The binder, a nanobody, covers a surface of (R)-specific enoyl-CoA hydratase made mostly of loops, bordered by a short piece of helix and part of a strand. The patch mixes hydrophobic and charged side chains.

Target sequence: MSAQSLEVGQKARLSKRFGAAEVAAFAALSEDFNPLHLDPAFAATTAFERPIVHGMLLASLFSGLLGQQLPGKGSIYLGQSLSFKLPVFVGDEVTAEVEVTALREDKPIATLTTRIFTQGGALAVTGEAVVKLP

Starting nanobody sequence: EVQLVESGGGLVQTGDSLRLSCAASGSPISNYIVAWFRQAPGKQRELVARVGIFGKLKYADFAKVRFTISRDTAKQTVYLQMSSLRPEDTAVYYCAVKALDIDYWGQGTQVTVSS

Computed backbone of the complex, before any changes:
């Protein structure tokens, strides 16, 4: 997608399932070995009952969307705000969405809303990204 | 976002039963840990009972025998059935839902148990 075709209201989506293998790989990369994500016996003692996916792993899908789809190749990630609303359980499929909300006229900079929806369609992660266009 | 409205409180006598209801609107309550809390005058708010997302129950010691929490996700309603009520159960009872430390609370319903 060229910068000339970028418009407020454009969206891109990506769906992905995070299983135990993906969560373990992220724990190794991030150094976040919290047993809430990794240990079913530990999670069973909590009110969640089952392991939950790292919030930051869920948010990593925004990097994929921004870098591959909208705005796409060559984009530079400048900033991100995040709020975590609901747990996502290991093994569930999520849908990530980005939506262009603002385009600066004086610089090649876009603002996008960034959201993750649970397998049931409820909002699990919300936030805002700022990117430099290619 | 979830909005919660409690009902069913009132003045009862020692030994009576009372059923509290909590009507939820907005996001489905099946996405949340649902709970009842209570707060007596001059005391801190304390857990009465909760139901986890997959149905795991937890009760405070004072409630374990006498109170039952349940939910009806089709009706978007959480219940607290209270029996063998005592004057020390007098409190404002709050419905709550929780996800990742984000709490949504009802306005509370007063339960008063006379001797």
């Amino acid at each position: 997608m060229s910068a000339q075709s970028l418009e407020v209201g454009q969206k891109a989506r990506l769906s992905k399932r995070f299983g135990a293998a993906e969560v373990a790989a992220f724990a190794a990369l991030s150094e976040d070995f919290n047993p809430l994500h990794l240990d079913p016996a530990f999670a069973a003692t909590t009110a969640f009952e089952r392991p939950i996916v790292h919030g930051m792993l869920l948010a990593s899908l925004f990097s994929g969307l921004l870098g591959q789809q909208l705005p796409g190749k060559g984009s530079i990630y400048l900033g991100q705000s995040l709020s975590f609303k609901l747990p996502v359980f290991v093994g569930d499929e999520v849908t990530a969405e980005v939506e262009v909300t603002a385009l600066r006229e004086d610089k090649p900079i876009a603002t996008l809303t960034t959201r993750i929806f649970t397998q049931g369609g409820a909002l699990a992660v919300t936030g805002e990204a700022v990117v430099k266009l290619p | 976002e979830v909005q919660l409205v409690e009902s069913g409180g009132g003045l009862v006598q020692t030994g009576d039963s009372l059923r509290l209801s909590c009507a939820a609107s907005g996001s489905p309550i099946s996405n949340y840990i649902v709970a009842w809390f209570r707060q007596a005058p001059g005391k801190q708010r304390e857990l009465v009972a909760r139901v986890g997302i997959f149905g795991k129950l937890k009760y405070a010691d004072f409630a374990k025998v006498r109170f039952t929490i349940s939910r009806d996700t089709a009706k978007q309603t959480v219940y607290l059935q209270m029996s063998s009520l005592r004057p020390e159960d007098t409190a404002v009872y709050y419905c709550a839902v929780k996800a990742l430390d984000i709490d949504y609370w009802g306005q509370g319903t007063q339960v008063t148990v006379s001797s």

Positions are numbered sequentially along each chain, not by an antibody scheme. All structures and effects on binding come from computational prediction, and none is measured. Each mutant is made from, and compared with, the best design so far, called the reference.

## Mutant 1: positions 34 and 99

The substitutions are V to N at position 34 in CDR1 and A to G at position 99 in CDR3. V34 makes no consistent contact with the target, while A99 rests against target L86.

The pair gives a predicted gain and becomes the reference. N34 also stays off the target, and G99 only grazes target K85 and L86. The contacts do not explain the gain, which cannot be assigned to either substitution.

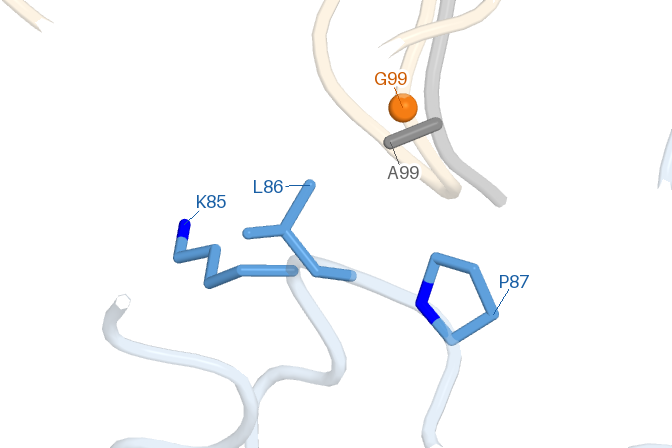
A to G at position 99 near target K85, L86 and P87, with the old side chain gray, the new one orange and target residues blue. Dashes in these pictures mark polar contacts in a single prediction; only those that persist from model to model count as bonds in the text.

## Mutant 2: positions 54 and 102

This mutant changes F to Y at position 54 in CDR2 and I to K at position 102 in CDR3. F54 lies against target E49, R50 and F89 and hydrogen-bonds to E49 through its backbone. I102 touches target K85.

Predicted affinity falls, so the reference stands. Y54 keeps the packing, but it and binder I53 lose their backbone bonds to E49, and K102 has no lasting contact. Either a shifted CDR2 or repulsion between K102 and target K85 could be responsible.

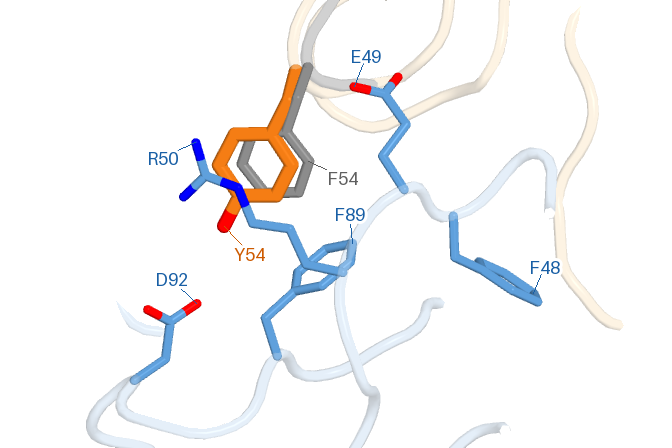
F to Y at position 54, beside target E49, R50 and F89.

## Mutant 3: position 53

The substitution is I to M at position 53 in CDR2. I53 contacts target F89, and its backbone bonds to target E49.

The change is expected to help and is carried forward. M53 retains those interactions, reaches target F48 and P87, and adds a backbone-to-backbone hydrogen bond with target A47. The longer, unbranched side chain probably fits better among these rings and lets the loop settle closer.

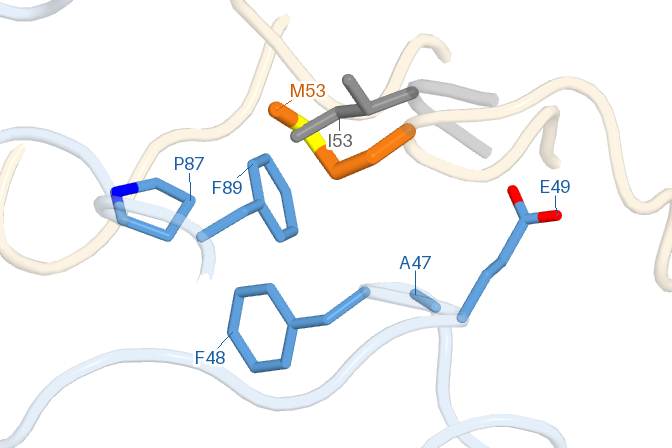
I to M at position 53, among target A47, F48, E49, P87 and F89.

## Mutant 4: positions 99 and 100

CDR3 receives G to N at position 99 and L to Y at position 100. G99 skims target K85 and L86. L100 nestles among target F48, F84, K85, L86 and P87, with a backbone bond to K85.

The result is a large predicted loss. N99 bonds to the K85 backbone and Y100 reaches target I52, but position 100 loses its hold on K85, as does binder D101. The larger residues may push CDR3 out of place.

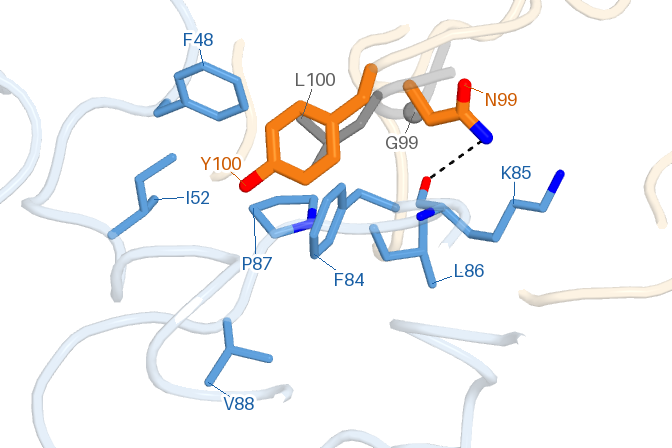
L to Y at position 100 and G to N at position 99, with target F48, I52 and F84 through V88.

## Mutant 5: position 100

Here the change is L to I at position 100, where L100 occupies the largely hydrophobic pocket around target F48, F84 and P87.

Predicted affinity is essentially unchanged, and the reference keeps L100. I100 touches the same residues and preserves the backbone bond to target K85. The pocket appears to accept either branching pattern in an aliphatic side chain of this size.

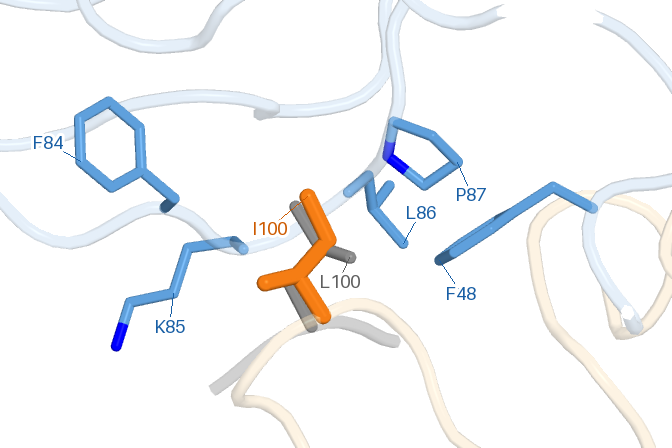
L to I at position 100, surrounded by target F48, F84, K85, L86 and P87.

## Mutant 6: position 54

F to G at position 54 removes the ring that lies against target E49, R50 and F89.

This substitution is expected to hurt and is not retained. G54 still bonds to E49 through its backbone, but the packing disappears, and binder K56 loses its hydrogen bond to the backbone of target A44. The ring likely both buries surface and steadies CDR2.

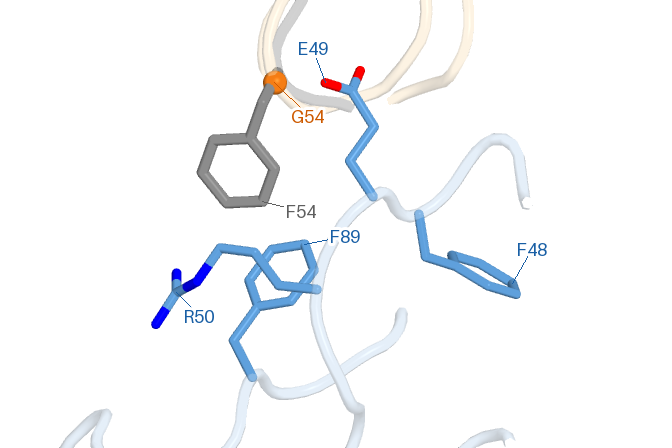
F to G at position 54, near target F48, E49, R50 and F89.

## Mutant 7: positions 33 and 50

The substitutions are I to F at position 33 in CDR1 and R to Q at position 50 in CDR2. Binder I33 and binder R50 both contact target A47.

Predicted affinity drops sharply. F33 touches target A47 and F48, Q50 only brushes A47, and binder N31 picks up target A122, while binder M53 loses F48. The new ring may displace M53, although the weaker contact at position 50 could also contribute.

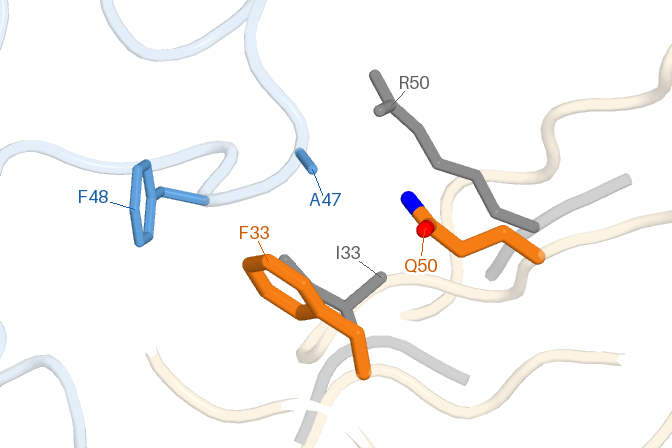
I to F at position 33 and R to Q at position 50, next to target A47 and F48.

## Mutant 8: positions 55 and 101

This mutant combines G to N at position 55 in CDR2 with D to H at position 101 in CDR3. The G55 backbone bonds to target E49. D101 lies against target K85, forms a salt bridge with it, and bonds backbone to backbone with target F84.

A large predicted loss follows. N55 is left with a glancing contact to E49, and H101 touches F84 without the bond or salt bridge. Binder M53 also loses its bond to target A47 and its contact with F48. Weakened anchoring in both loops probably accounts for the loss.

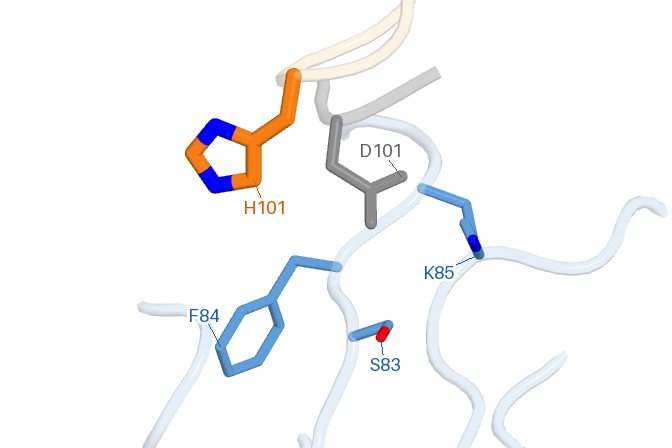
D to H at position 101, alongside target S83, F84 and K85.

## Mutant 9: positions 52 and 54

CDR2 takes G to A at position 52 and F to W at position 54. G52 lightly touches target A47 and E49, and F54 covers target E49, R50 and F89.

The pair is expected to hurt considerably. A52 sits more firmly against A47 and E49, and W54 keeps the contacts of F54, but binder K56 loses its bond to target A44. Added bulk may distort a closely fitted loop, though the contacts explain little of so large an effect.

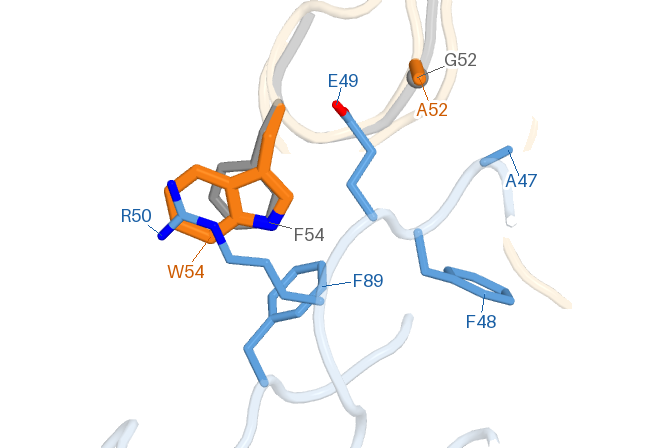
F to W at position 54 and G to A at position 52, with target A47 through R50 and F89.

## Mutant 10: positions 50 and 54

The changes are R to P at position 50 and F to D at position 54. Binder R50 touches target A47, while F54 lies over target E49, R50 and F89.

Predicted affinity falls steeply. The model cannot place this binder reliably, so new contacts cannot be assigned. Proline may disturb the strand leading into CDR2, and aspartate would put a negative charge near target E49.

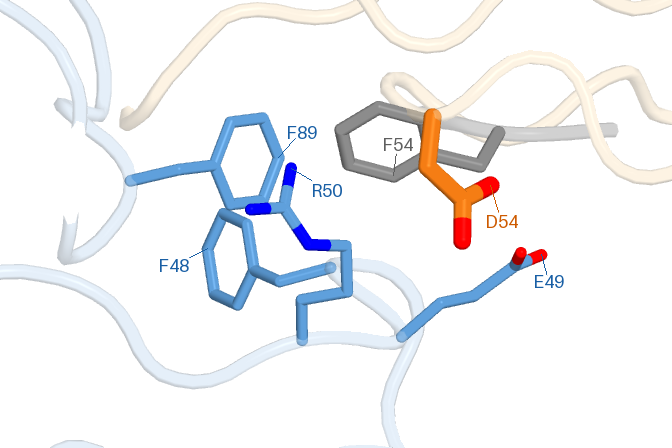
F to D at position 54, with target F48, E49, R50 and F89.

## Mutant 11: position 100

L to Y at position 100 now appears alone. L100 fills the pocket between target F48, F84 and P87 and bonds to the backbone of target K85.

The outcome is a predicted loss. Y100 keeps the packing and extends to target I52, but the backbone bond disappears, as does the packing of binder D101 against K85. The ring seems too large to sit here without shifting CDR3. Mutant 4 fares worse against the same reference, suggesting that N99 adds its own cost there.

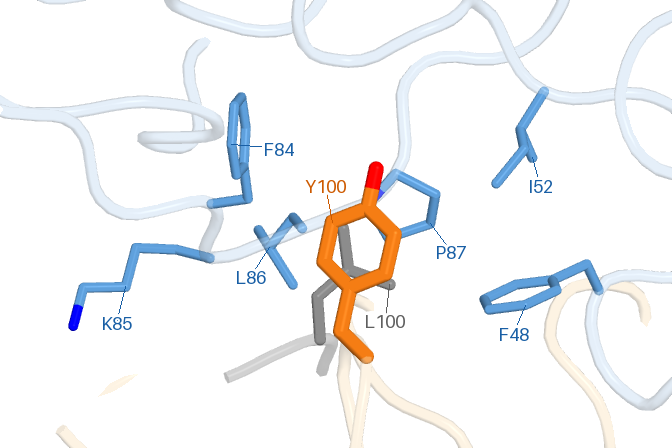
L to Y at position 100, among target F48, I52 and F84 through P87.

## Mutant 12: positions 50 and 102

The substitutions are R to Y at position 50 and I to E at position 102. Binder R50 contacts target A47, and I102 contacts target K85.

Predicted affinity rises, and this mutant becomes the reference. Y50 maintains the A47 contact, E102 forms a salt bridge with K85, and binder K56 gains a hydrogen bond to the backbone of target T45. Charge pairing is a plausible reason, consistent with the predicted loss when mutant 2 carries K102, but Y50 may also contribute.

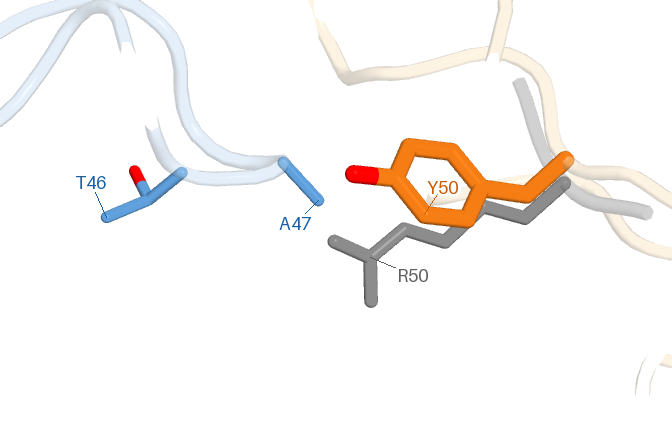
R to Y at position 50, beside target T46 and A47.

## Mutant 13: positions 50 and 54

This mutant carries Y to V at position 50 and F to W at position 54. Y50 rests on target A47, and F54 on target E49, R50 and F89.

Together they are expected to hurt. V50 no longer holds a contact with the target, W54 preserves those of F54, and binder K56 loses its bond to target T45. Valine is probably too short to reach A47. Tryptophan may share the cost, since K56 also loses a bond in mutant 9.

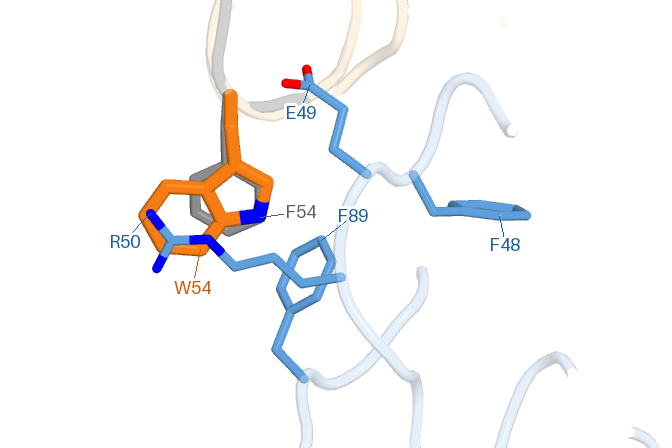
F to W at position 54, against target F48, E49, R50 and F89.

## Mutant 14: positions 50 and 55

The changes are Y to D at position 50 and G to N at position 55. Y50 touches target A47, and the G55 backbone bonds to target E49.

The combination yields a predicted loss. D50 falls out of regular contact, while N55 keeps the E49 bond this time. A short, charged side chain is likely a poor partner for the methyl group of A47, although a cost from replacing glycine cannot be excluded.

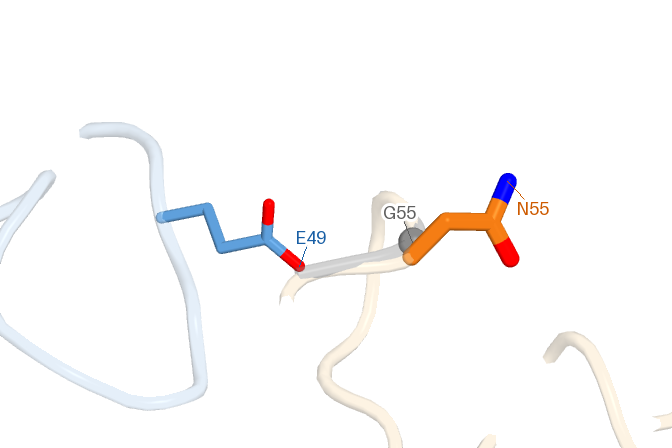
G to N at position 55, next to target E49.

## Mutant 15: positions 100 and 101

CDR3 receives L to W at position 100 and D to L at position 101. L100 sits in the pocket and bonds to the backbone of target K85. D101 lies against target F84 and K85, with a backbone bond to the former and a salt bridge to the latter.

Predicted affinity falls by a wide margin. W100 reaches target I52 and bonds to the L86 backbone instead of K85, while L101 merely grazes target S83 and F84. An oversized pocket residue and the missing salt bridge probably both disrupt CDR3 pairing.

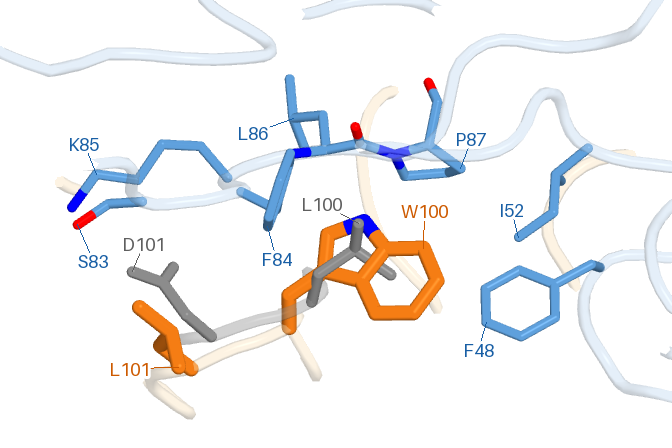
L to W at position 100 and D to L at position 101, with target F48, I52 and S83 through P87.

## Mutant 16: position 54

The sole substitution is F to D at position 54, replacing the ring that covers target E49, R50 and F89.

It produces a large predicted loss, and no dependable binding arrangement emerges. Aspartate is thus sufficient for this effect without the proline of mutant 10. Because glycine costs less, the charge near target E49 probably adds a penalty beyond losing the ring.

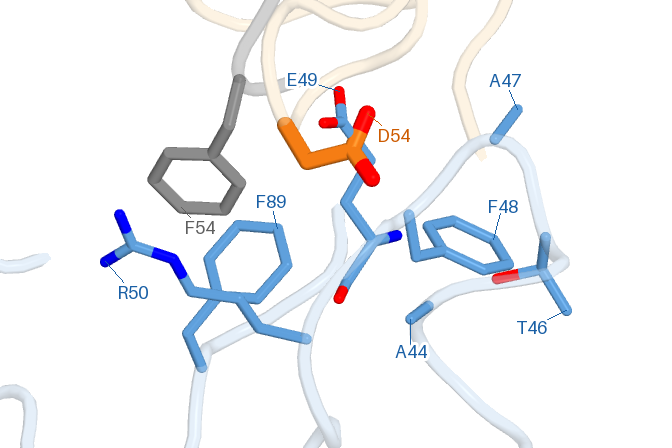
F to D at position 54, overlaid on the earlier design's pose, with target A44, T46 through R50 and F89.

## Overall design and target preferences

The best design is mutant 12, which has a confidently modelled interface and a large predicted gain over the start. It carries V to N at position 34, R to Y at position 50, I to M at position 53, A to G at position 99 and I to E at position 102.

Final nanobody sequence: EVQLVESGGGLVQTGDSLRLSCAASGSPISNYINAWFRQAPGKQRELVAYVGMFGKLKYADFAKVRFTISRDTAKQTVYLQMSSLRPEDTAVYYCAVKGLDEDYWGQGTQVTVSS

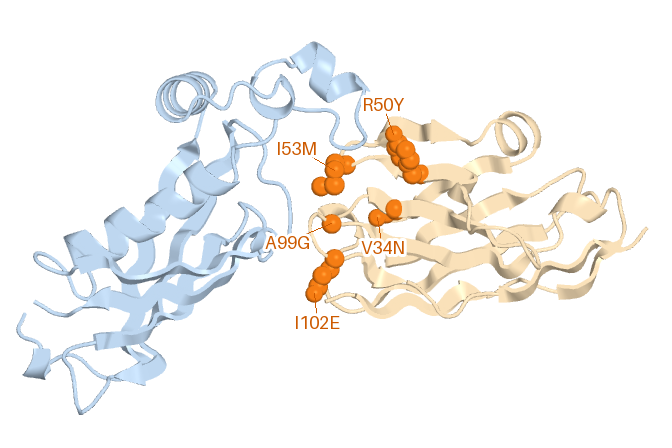
The final complex, with the target pale blue, the binder pale orange and side chains that differ from the start as orange spheres.

In CDR2, the predictions favor a flexible hydrophobic residue, M53, against target F48 and F89, and a phenyl ring at position 54. The backbone of binder positions 53 to 56 holds target E49, while K56 bonds to the backbone of target A44 and T45. Binder I33 and Y50 cover target A47, and Y32 covers target L86. Glycine remains the preferred choice at binder positions 52, 55 and 99, on evidence from paired substitutions only.

In CDR3, the predictions favor leucine or isoleucine at position 100, followed by acidic residues at 101 and 102 facing target K85. They disfavor aromatic bulk at position 100 and glycine or especially aspartate at 54. Less certainly, they also disfavor larger rings at 54, a ring at 33, short side chains at 50 and a positive charge at 102. Extra contacts appear to offer little when they displace the backbone hydrogen bonds of either loop.